The target is the pyocin activator protein PrtN from Acinetobacter, possibly just one domain of it. The binding site is a mostly helical surface bordered by loops, and the binder is an antibody Fv.

Target sequence: MNHLNTIDYLFLQFRSIHIKLEDIRTVYYSHLCPEKMKEKARQQQLPFTCFRIDEGSQKGHFFVEIHELARAIDEIYLKNHQSFKSAVQKSTKPKE

Starting design: VH: EVKLVESGGGLVQPGGSLRLSCATSGFFLKYYDMAWVRQPPGKALEWLAFIRLEYKGSTTDYSASVKGRFTISRDNSQSILYLQMNTLRAEDSATYYCARVHTQHDALDYWGQGTLVTVSA VL: QVLMTQTPLSLPVSLGDQASISCRSSQSLLSSNGNTYLEWYLQKPGQSPKLLIYKASNRASGVPDRFSGSGSGTDFTLKISRVEAEDLGVYYCFQSLQMPHTFGGGTKLEIK

The predicted pose of the binder on its target:
Amino acid sequence: MNHLNTIDYLFLQFRSIHIKLEDIRTVYYSHLCPEKMKEKARQQQLPFTCFRIDEGSQKGHFFVEIHELARAIDEIYLKNHQSFKSAVQKSTKPKE
Amino acid sequence: EVKLVESGGGLVQPGGSLRLSCATSGFFLKYYDMAWVRQPPGKALEWLAFIRLEYKGSTTDYSASVKGRFTISRDNSQSILYLQMNTLRAEDSATYYCARVHTQHDALDYWGQGTLVTVSA
Amino acid sequence: QVLMTQTPLSLPVSLGDQASISCRSSQSLLSSNGNTYLEWYLQKPGQSPKLLIYKASNRASGVPDRFSGSGSGTDFTLKISRVEAEDLGVYYCFQSLQMPHTFGGGTKLEIK
């Protein structure tokens, strides 16, 4: 049985293996304006590598490789899931 | 938290074989390049083997000292990295470390505690 | 393969001294993407190595600012502005540009 993984779902959503940063912003970072998002990319403050295909352009679009986006999403979930499990364990254990 | 734990070291005769395991947790192994590094007692670190992340086809590279004798592999579903060591020699005696390759800057950002391999007649 | 030569092999210091460790590569470590793939690791006695510096000059998370990396091309330097007891151990440079990746021979930082 073949199950779609995170990379497969992201490809279905974005239709590219090199995804424009602006497309990522509109889906996952809609609370940031485009300029704030680009600022984070320039300052390496995002959980994935942002690069320009036109390396000499200061105004070129940023792109992200699909597997890096997939990793970032899965790892954000992993971190939050562990925090949730710890909180549930504490709240469900009887106190002595 | 990210953890790497090697196991499978021990005493082995020359010409023998040994498989080292590296149990990983706190990250998804399939998204990472991984490496094995060894250190003979009192000597320098030696890079041995490299395996690329699943999306890059899990392709491998080896140092000349182990190519053809050692095989790096991964089981992403179990989160375990392996080093199969065949045709062991006395000079293979060392502490063996697994290490994770950082996805953005390629440095070895997390290391296990190491497992000791002793090859002795 | 790329040869990595570290000097000195041993560096005795007093606490509070400045220390400087050199690494030279047999080939340039500058990539066409503009990055230099030179790293520094510290191995304290009885411990696994830990990353100090990546891309020649960037401190890894949690590394004090008294550590600085510099250099380009084939000549690289790690400086420690004021040596503390926790800084003692063996320092390795490492190139991650070309396969096989290679370590330098190490520099032992020790108390006079």

Numbering runs sequentially along each chain. The site centres on target residues I66 to L78, with I7 and the loop from Q44 to T49 nearby. All structures and binding changes here come from computation, and none was observed in an experiment. Each trial is compared with the parent, the best design so far, which stays in place unless a replacement is named.

## Trial 1: Positions 53 and 55

What does heavy-chain L53R+Y55I do in CDR-H2? Predicted binding is far weaker. In the parent, L53 rests on target H67, while Y55 covers target I7, I66 and H67. Arginine finds no stable partner, isoleucine keeps only H67, and the salt bridge from heavy-chain K56 to target E65 disappears. Lost nonpolar packing is a likely cause, though either mutation could be responsible.

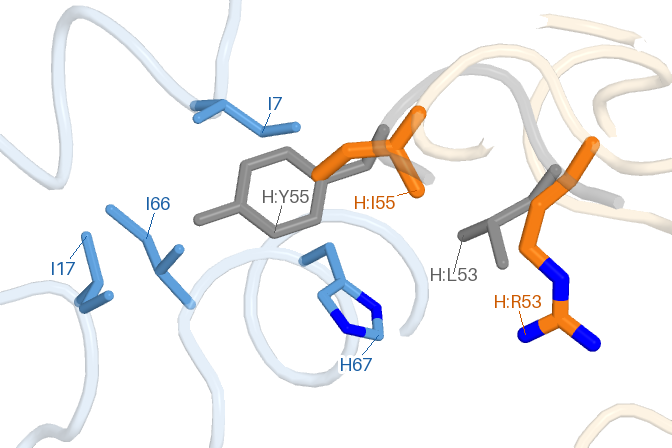
Heavy-chain L53R+Y55I near target I7, I17, I66 and H67, with old side chains gray, new ones orange and target residues blue. Dashes in these pictures mark polar contacts in a single prediction; the description keeps to bonds found in a majority of the models.

## Trial 2: Positions 28 and 31

How does heavy-chain F28M+Y31S fare in CDR-H1? It is predicted to bind much worse. The parent's F28 lies against target D74, E75 and L78, and its Y31 packs on target A70, R71 and D74, hydrogen bonding to D74. With both rings gone, the complex cannot be modelled reliably, so the new contacts are unknown.

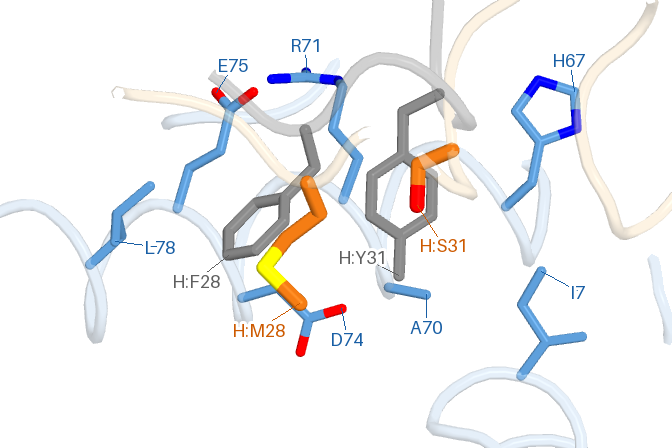
Heavy-chain F28M+Y31S beside target A70, R71, D74, E75 and L78.

## Trial 3: Arginine at 104

What follows from heavy-chain Q104R in CDR-H3? Predicted binding is about the same. Glutamine packs on target F48. Arginine keeps that contact, adds target P47 and hydrogen bonds to the backbone of target L46. However, its positive charge sits near target R71, and heavy-chain F28 loses target E75, so gains and costs may cancel.

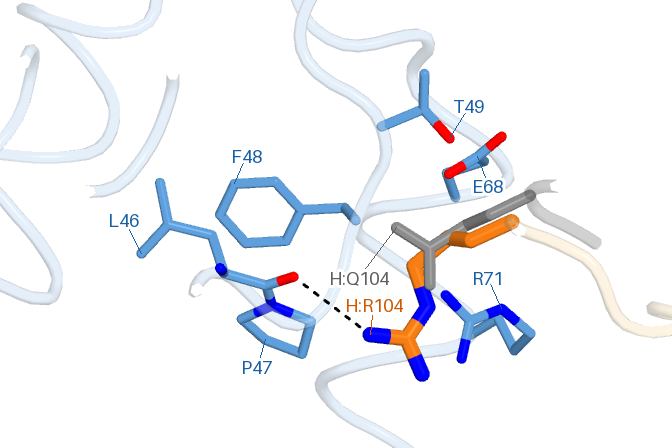
Heavy-chain Q104R with target L46, P47, F48 and R71.

## Trial 4: Glycine at 55

What happens with heavy-chain Y55G? The design underperforms in silico. Glycine has no side chain to cover target I7, I66 and H67, and the heavy-chain K56 salt bridge also goes. This single mutation suggests that the tyrosine's packing matters in its own right.

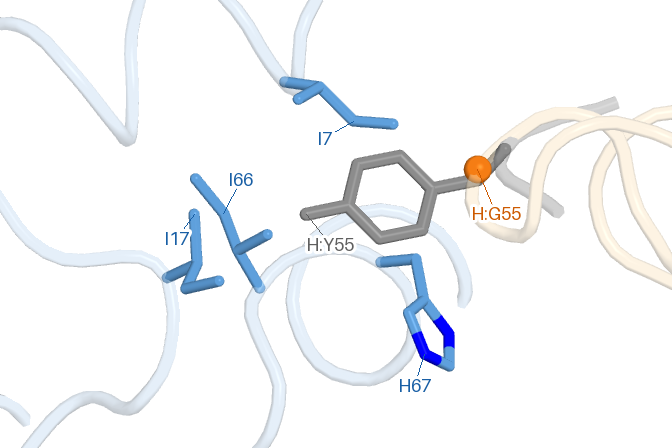
Heavy-chain Y55G near target I7, I66 and H67.

## Trial 5: Valine at 26

Does heavy-chain G26V in CDR-H1 change anything? Predicted binding is essentially unchanged. Glycine grazes target L78, and valine only brushes target L78 and Q82. The position seems too peripheral for a small nonpolar group to bury much surface.

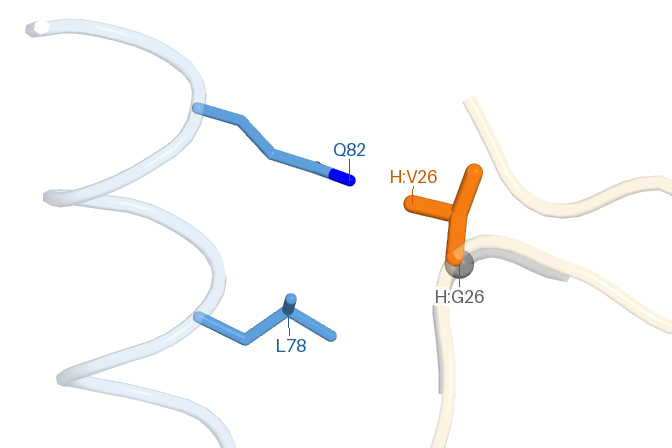
Heavy-chain G26V beside target L78 and Q82.

## Trial 6: Glycine at 32

What is the effect of heavy-chain Y32G in CDR-H1? It is predicted to impair binding. Tyrosine lies against target R71 and E75 and hydrogen bonds to E75, whereas glycine makes no lasting contact. A new hydrogen bond from heavy-chain Q104 to the backbone of target F48 apparently cannot compensate.

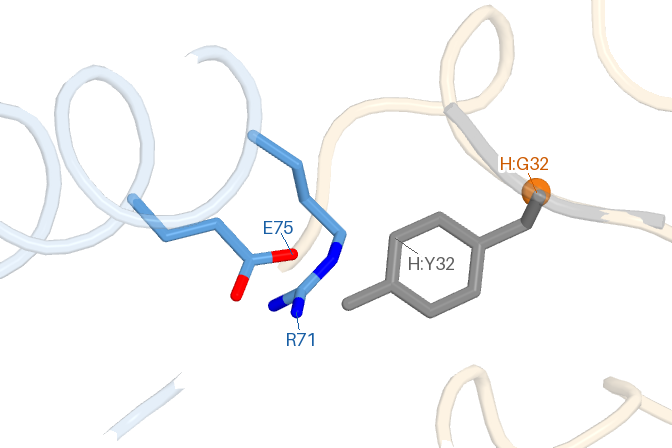
Heavy-chain Y32G with target R71 and E75.

## Trial 7: Positions 26 and 31

How does heavy-chain G26D+Y31F compare? It is predicted to bind worse. Aspartate trades glycine's faint contact for a hydrogen bond to target Q82. Phenylalanine still packs on target A70, R71 and D74 but lacks the hydroxyl that bonds to D74. That missing bond is a plausible cause, although the aspartate may also carry a cost.

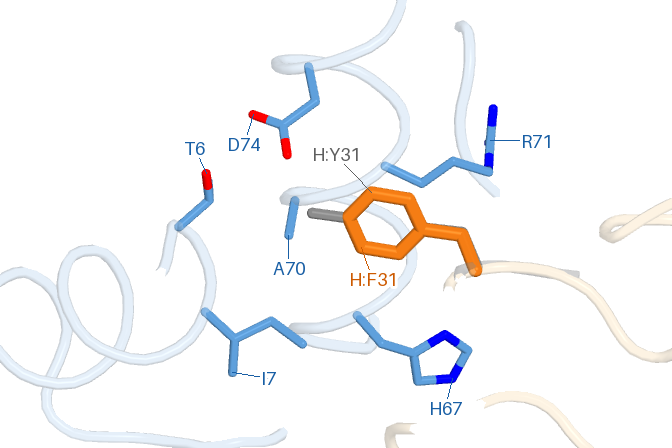
Heavy-chain Y31F beside target A70, R71 and D74.

## Trial 8: Positions 26 and 55

What comes of heavy-chain G26E+Y55L? Predicted binding is weaker. Glutamate hydrogen bonds to target Q82, while leucine retains target H67 but loses I7 and I66. Elsewhere, heavy-chain Y31 reaches target I7 and heavy-chain T103 bonds to target E68. The outcome fits a need for a broad ring at 55, though the two mutations are not tested separately.

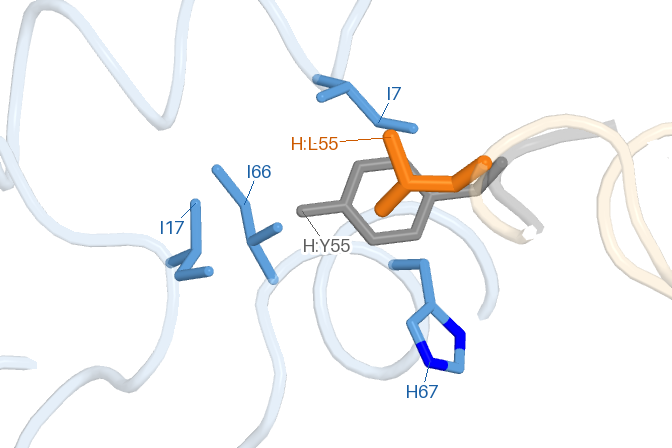
Heavy-chain Y55L near target I7, I66 and H67.

## Trial 9: Phenylalanine at 103

What does heavy-chain T103F do in CDR-H3? It outperforms in silico and becomes the parent. Threonine packs on target R71 and hydrogen bonds to it. Phenylalanine gives up that bond but packs on both R71 and target P47. Aromatic rings pair well with proline and arginine, which may explain the gain. The salt bridge from heavy-chain K56 to target E65 is lost too, so it appears dispensable.

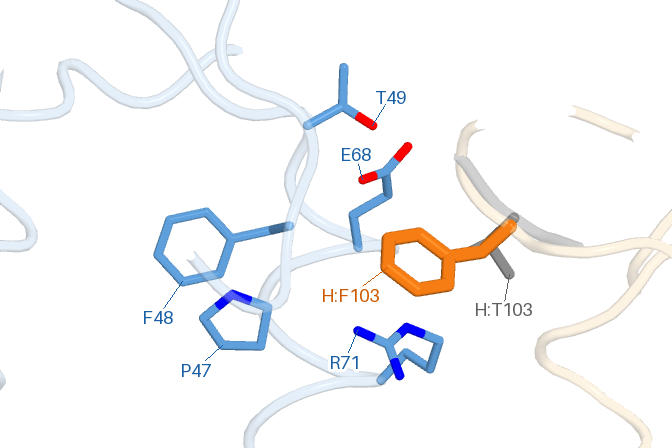
Heavy-chain T103F with target P47, F48 and R71.

## Trial 10: Positions 28 and 104

How does heavy-chain F28I+Q104K fare? It is predicted to bind better, and both mutations join T103F in the new parent. In the previous parent, F28 packs on target D74 and L78. Isoleucine keeps both, adds target E75 and bonds to E75 through its own backbone. Q104 only skims target Q44 and T49, whereas lysine packs on T49 and hydrogen bonds to the backbone of target L46. Both positions gain contacts, so the credit cannot be assigned.

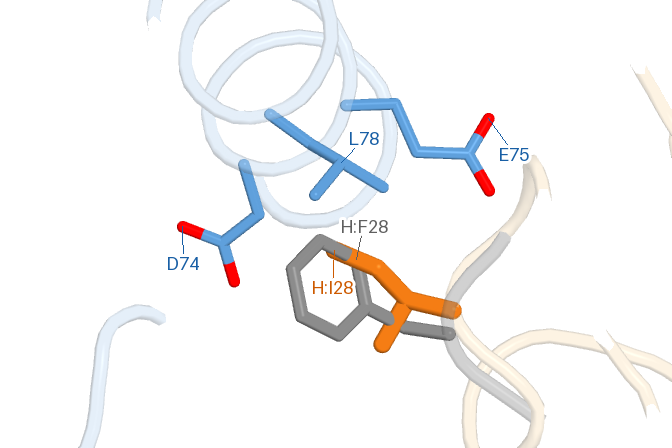
Heavy-chain F28I beside target D74, E75 and L78.

## Trial 11: Glutamine at 31

What happens with heavy-chain Y31Q? It is predicted to impair binding severely. Glutamine can form hydrogen bonds, but it lacks the flat ring that lies across target A70, R71 and D74. No dependable binding arrangement emerges, which suggests that the tyrosine anchors the interface.

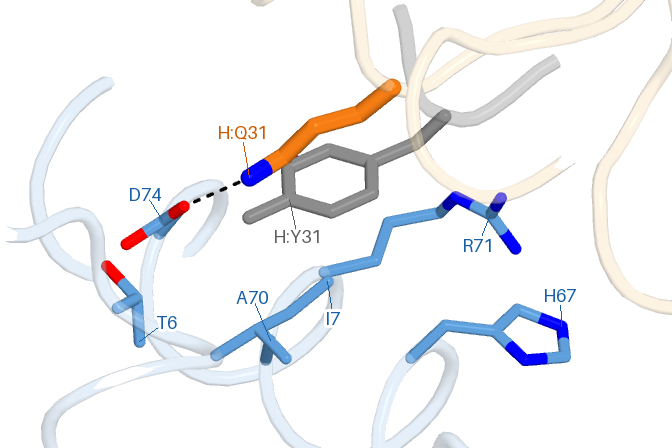
Heavy-chain Y31Q near target A70, R71 and D74.

## Trial 12: Glutamine at 103

What follows from heavy-chain F103Q? Predicted binding is weaker. Glutamine stays against target R71 but loses phenylalanine's contact with target P47. Like the original threonine, it touches only one of the pair, supporting the idea that spanning both is what helps.

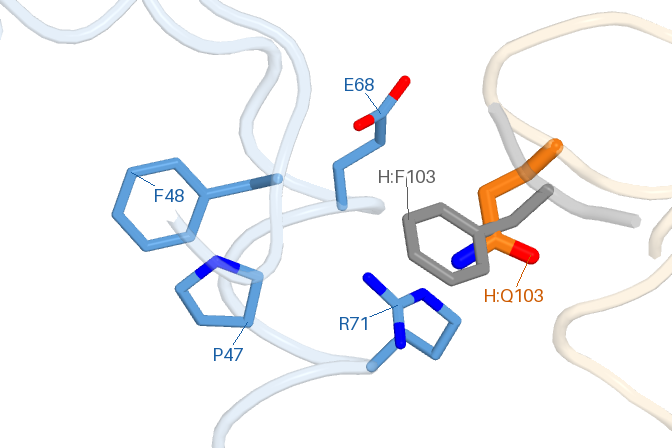
Heavy-chain F103Q with target P47 and R71.

## Trial 13: Serine at 55

How does heavy-chain Y55S compare? It underperforms by a wide margin in silico. Serine scarcely reaches target I7 and H67 and loses I66, so a hydroxyl alone seems no substitute for the ring. The contacts do not explain why the drop exceeds that for glycine, which had a different parent.

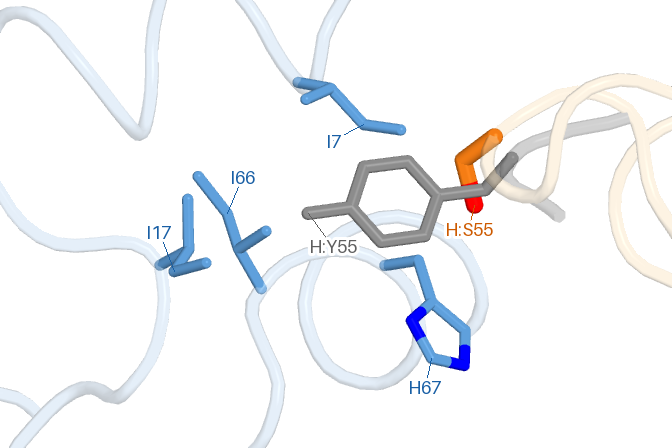
Heavy-chain Y55S near target I7, I66 and H67.

## Trial 14: Positions 28 and 56

What is the effect of heavy-chain I28F+K56Y? The pair is predicted to bind worse. Phenylalanine packs on target D74, E75 and L78 as isoleucine does, but the backbone bond to E75 is lost. In CDR-H2, where lysine hardly meets target H67, tyrosine packs on it and hydrogen bonds to both H67 and target E65. Added contacts do not guarantee a gain, and either mutation could account for the decline.

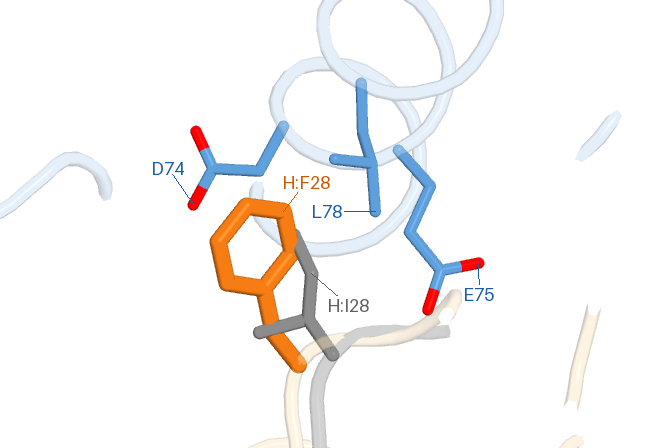
Heavy-chain I28F beside target D74, E75 and L78.

## Trial 15: Tryptophan at 28

What does heavy-chain I28W do? It is predicted to impair binding. Tryptophan keeps the packing on target D74, E75 and L78 and bonds to the D74 backbone, but isoleucine's backbone bond to E75 disappears. A compact side chain may let the loop settle more favorably against the helix.

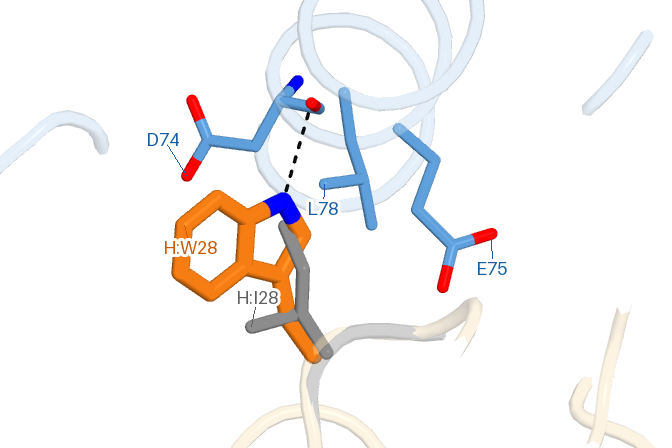
Heavy-chain I28W beside target D74, E75 and L78.

## Trial 16: Glutamate at 103

What comes of heavy-chain F103E? It underperforms in silico. Despite its opposite charge, glutamate packs on target R71 without forming a salt bridge, and the contact with target P47 is lost. Heavy-chain K104 picks up target F48, apparently too little to offset the missing ring.

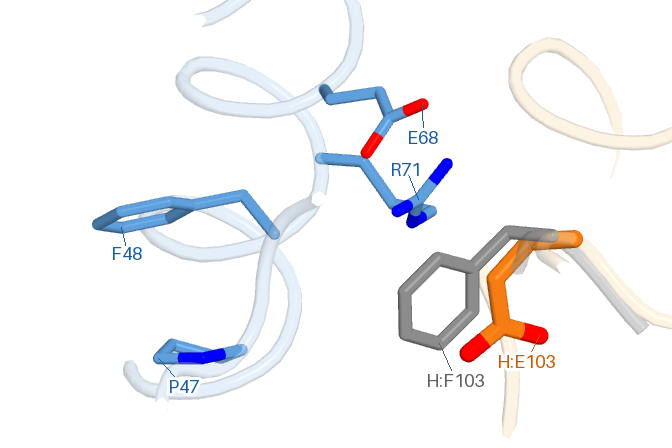
Heavy-chain F103E with target P47, F48 and R71.

## Trial 17: Arginine at 31

How does heavy-chain Y31R fare? Predicted binding is far weaker. Arginine could in principle pair with target D74, but it would also lie near the positive target R71. Tyrosine's packing and hydrogen bond give way to a complex too uncertain to interpret. Since glutamine has a similar effect, losing the tyrosine is a simpler explanation than charge.

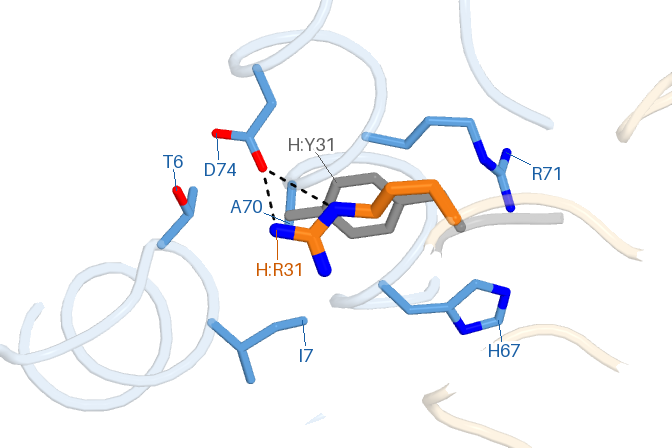
Heavy-chain Y31R near target A70, R71 and D74.

## What the target wants

The best design comes from trial 10 and carries heavy-chain F28I+T103F+Q104K. It is predicted to bind better than the starting design, with moderate confidence in the modelled interface.

Final design: VH: EVKLVESGGGLVQPGGSLRLSCATSGFILKYYDMAWVRQPPGKALEWLAFIRLEYKGSTTDYSASVKGRFTISRDNSQSILYLQMNTLRAEDSATYYCARVHFKHDALDYWGQGTLVTVSA VL: QVLMTQTPLSLPVSLGDQASISCRSSQSLLSSNGNTYLEWYLQKPGQSPKLLIYKASNRASGVPDRFSGSGSGTDFTLKISRVEAEDLGVYYCFQSLQMPHTFGGGTKLEIK

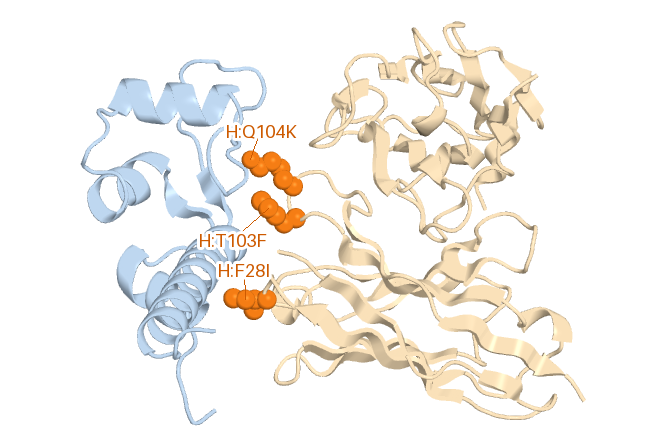
The final complex, with the target pale blue, the binder pale orange and the changed side chains as orange spheres.

The predictions favor an interface carried by heavy-chain aromatics, with no notable light-chain contacts. Heavy-chain 31 and 32 suit tyrosine, which lays a ring on the helix around target R71 and offers a hydroxyl to target D74 or E75. Heavy-chain 55 favors tyrosine over target I7, I66 and H67, with heavy-chain L53 alongside. At heavy-chain 103, phenylalanine spanning target P47 and R71 is preferred to the polar residues tried.

Compact isoleucine at heavy-chain 28, against target D74, E75 and L78, and lysine at heavy-chain 104, reaching the target L46 backbone, are favored as a pair. Heavy-chain 26 offers no evident gain. The predictions argue against tryptophan at heavy-chain 28, against shrinking the interface tyrosines, and against trading a well-packed ring for a polar or charged side chain merely because a complementary group lies nearby.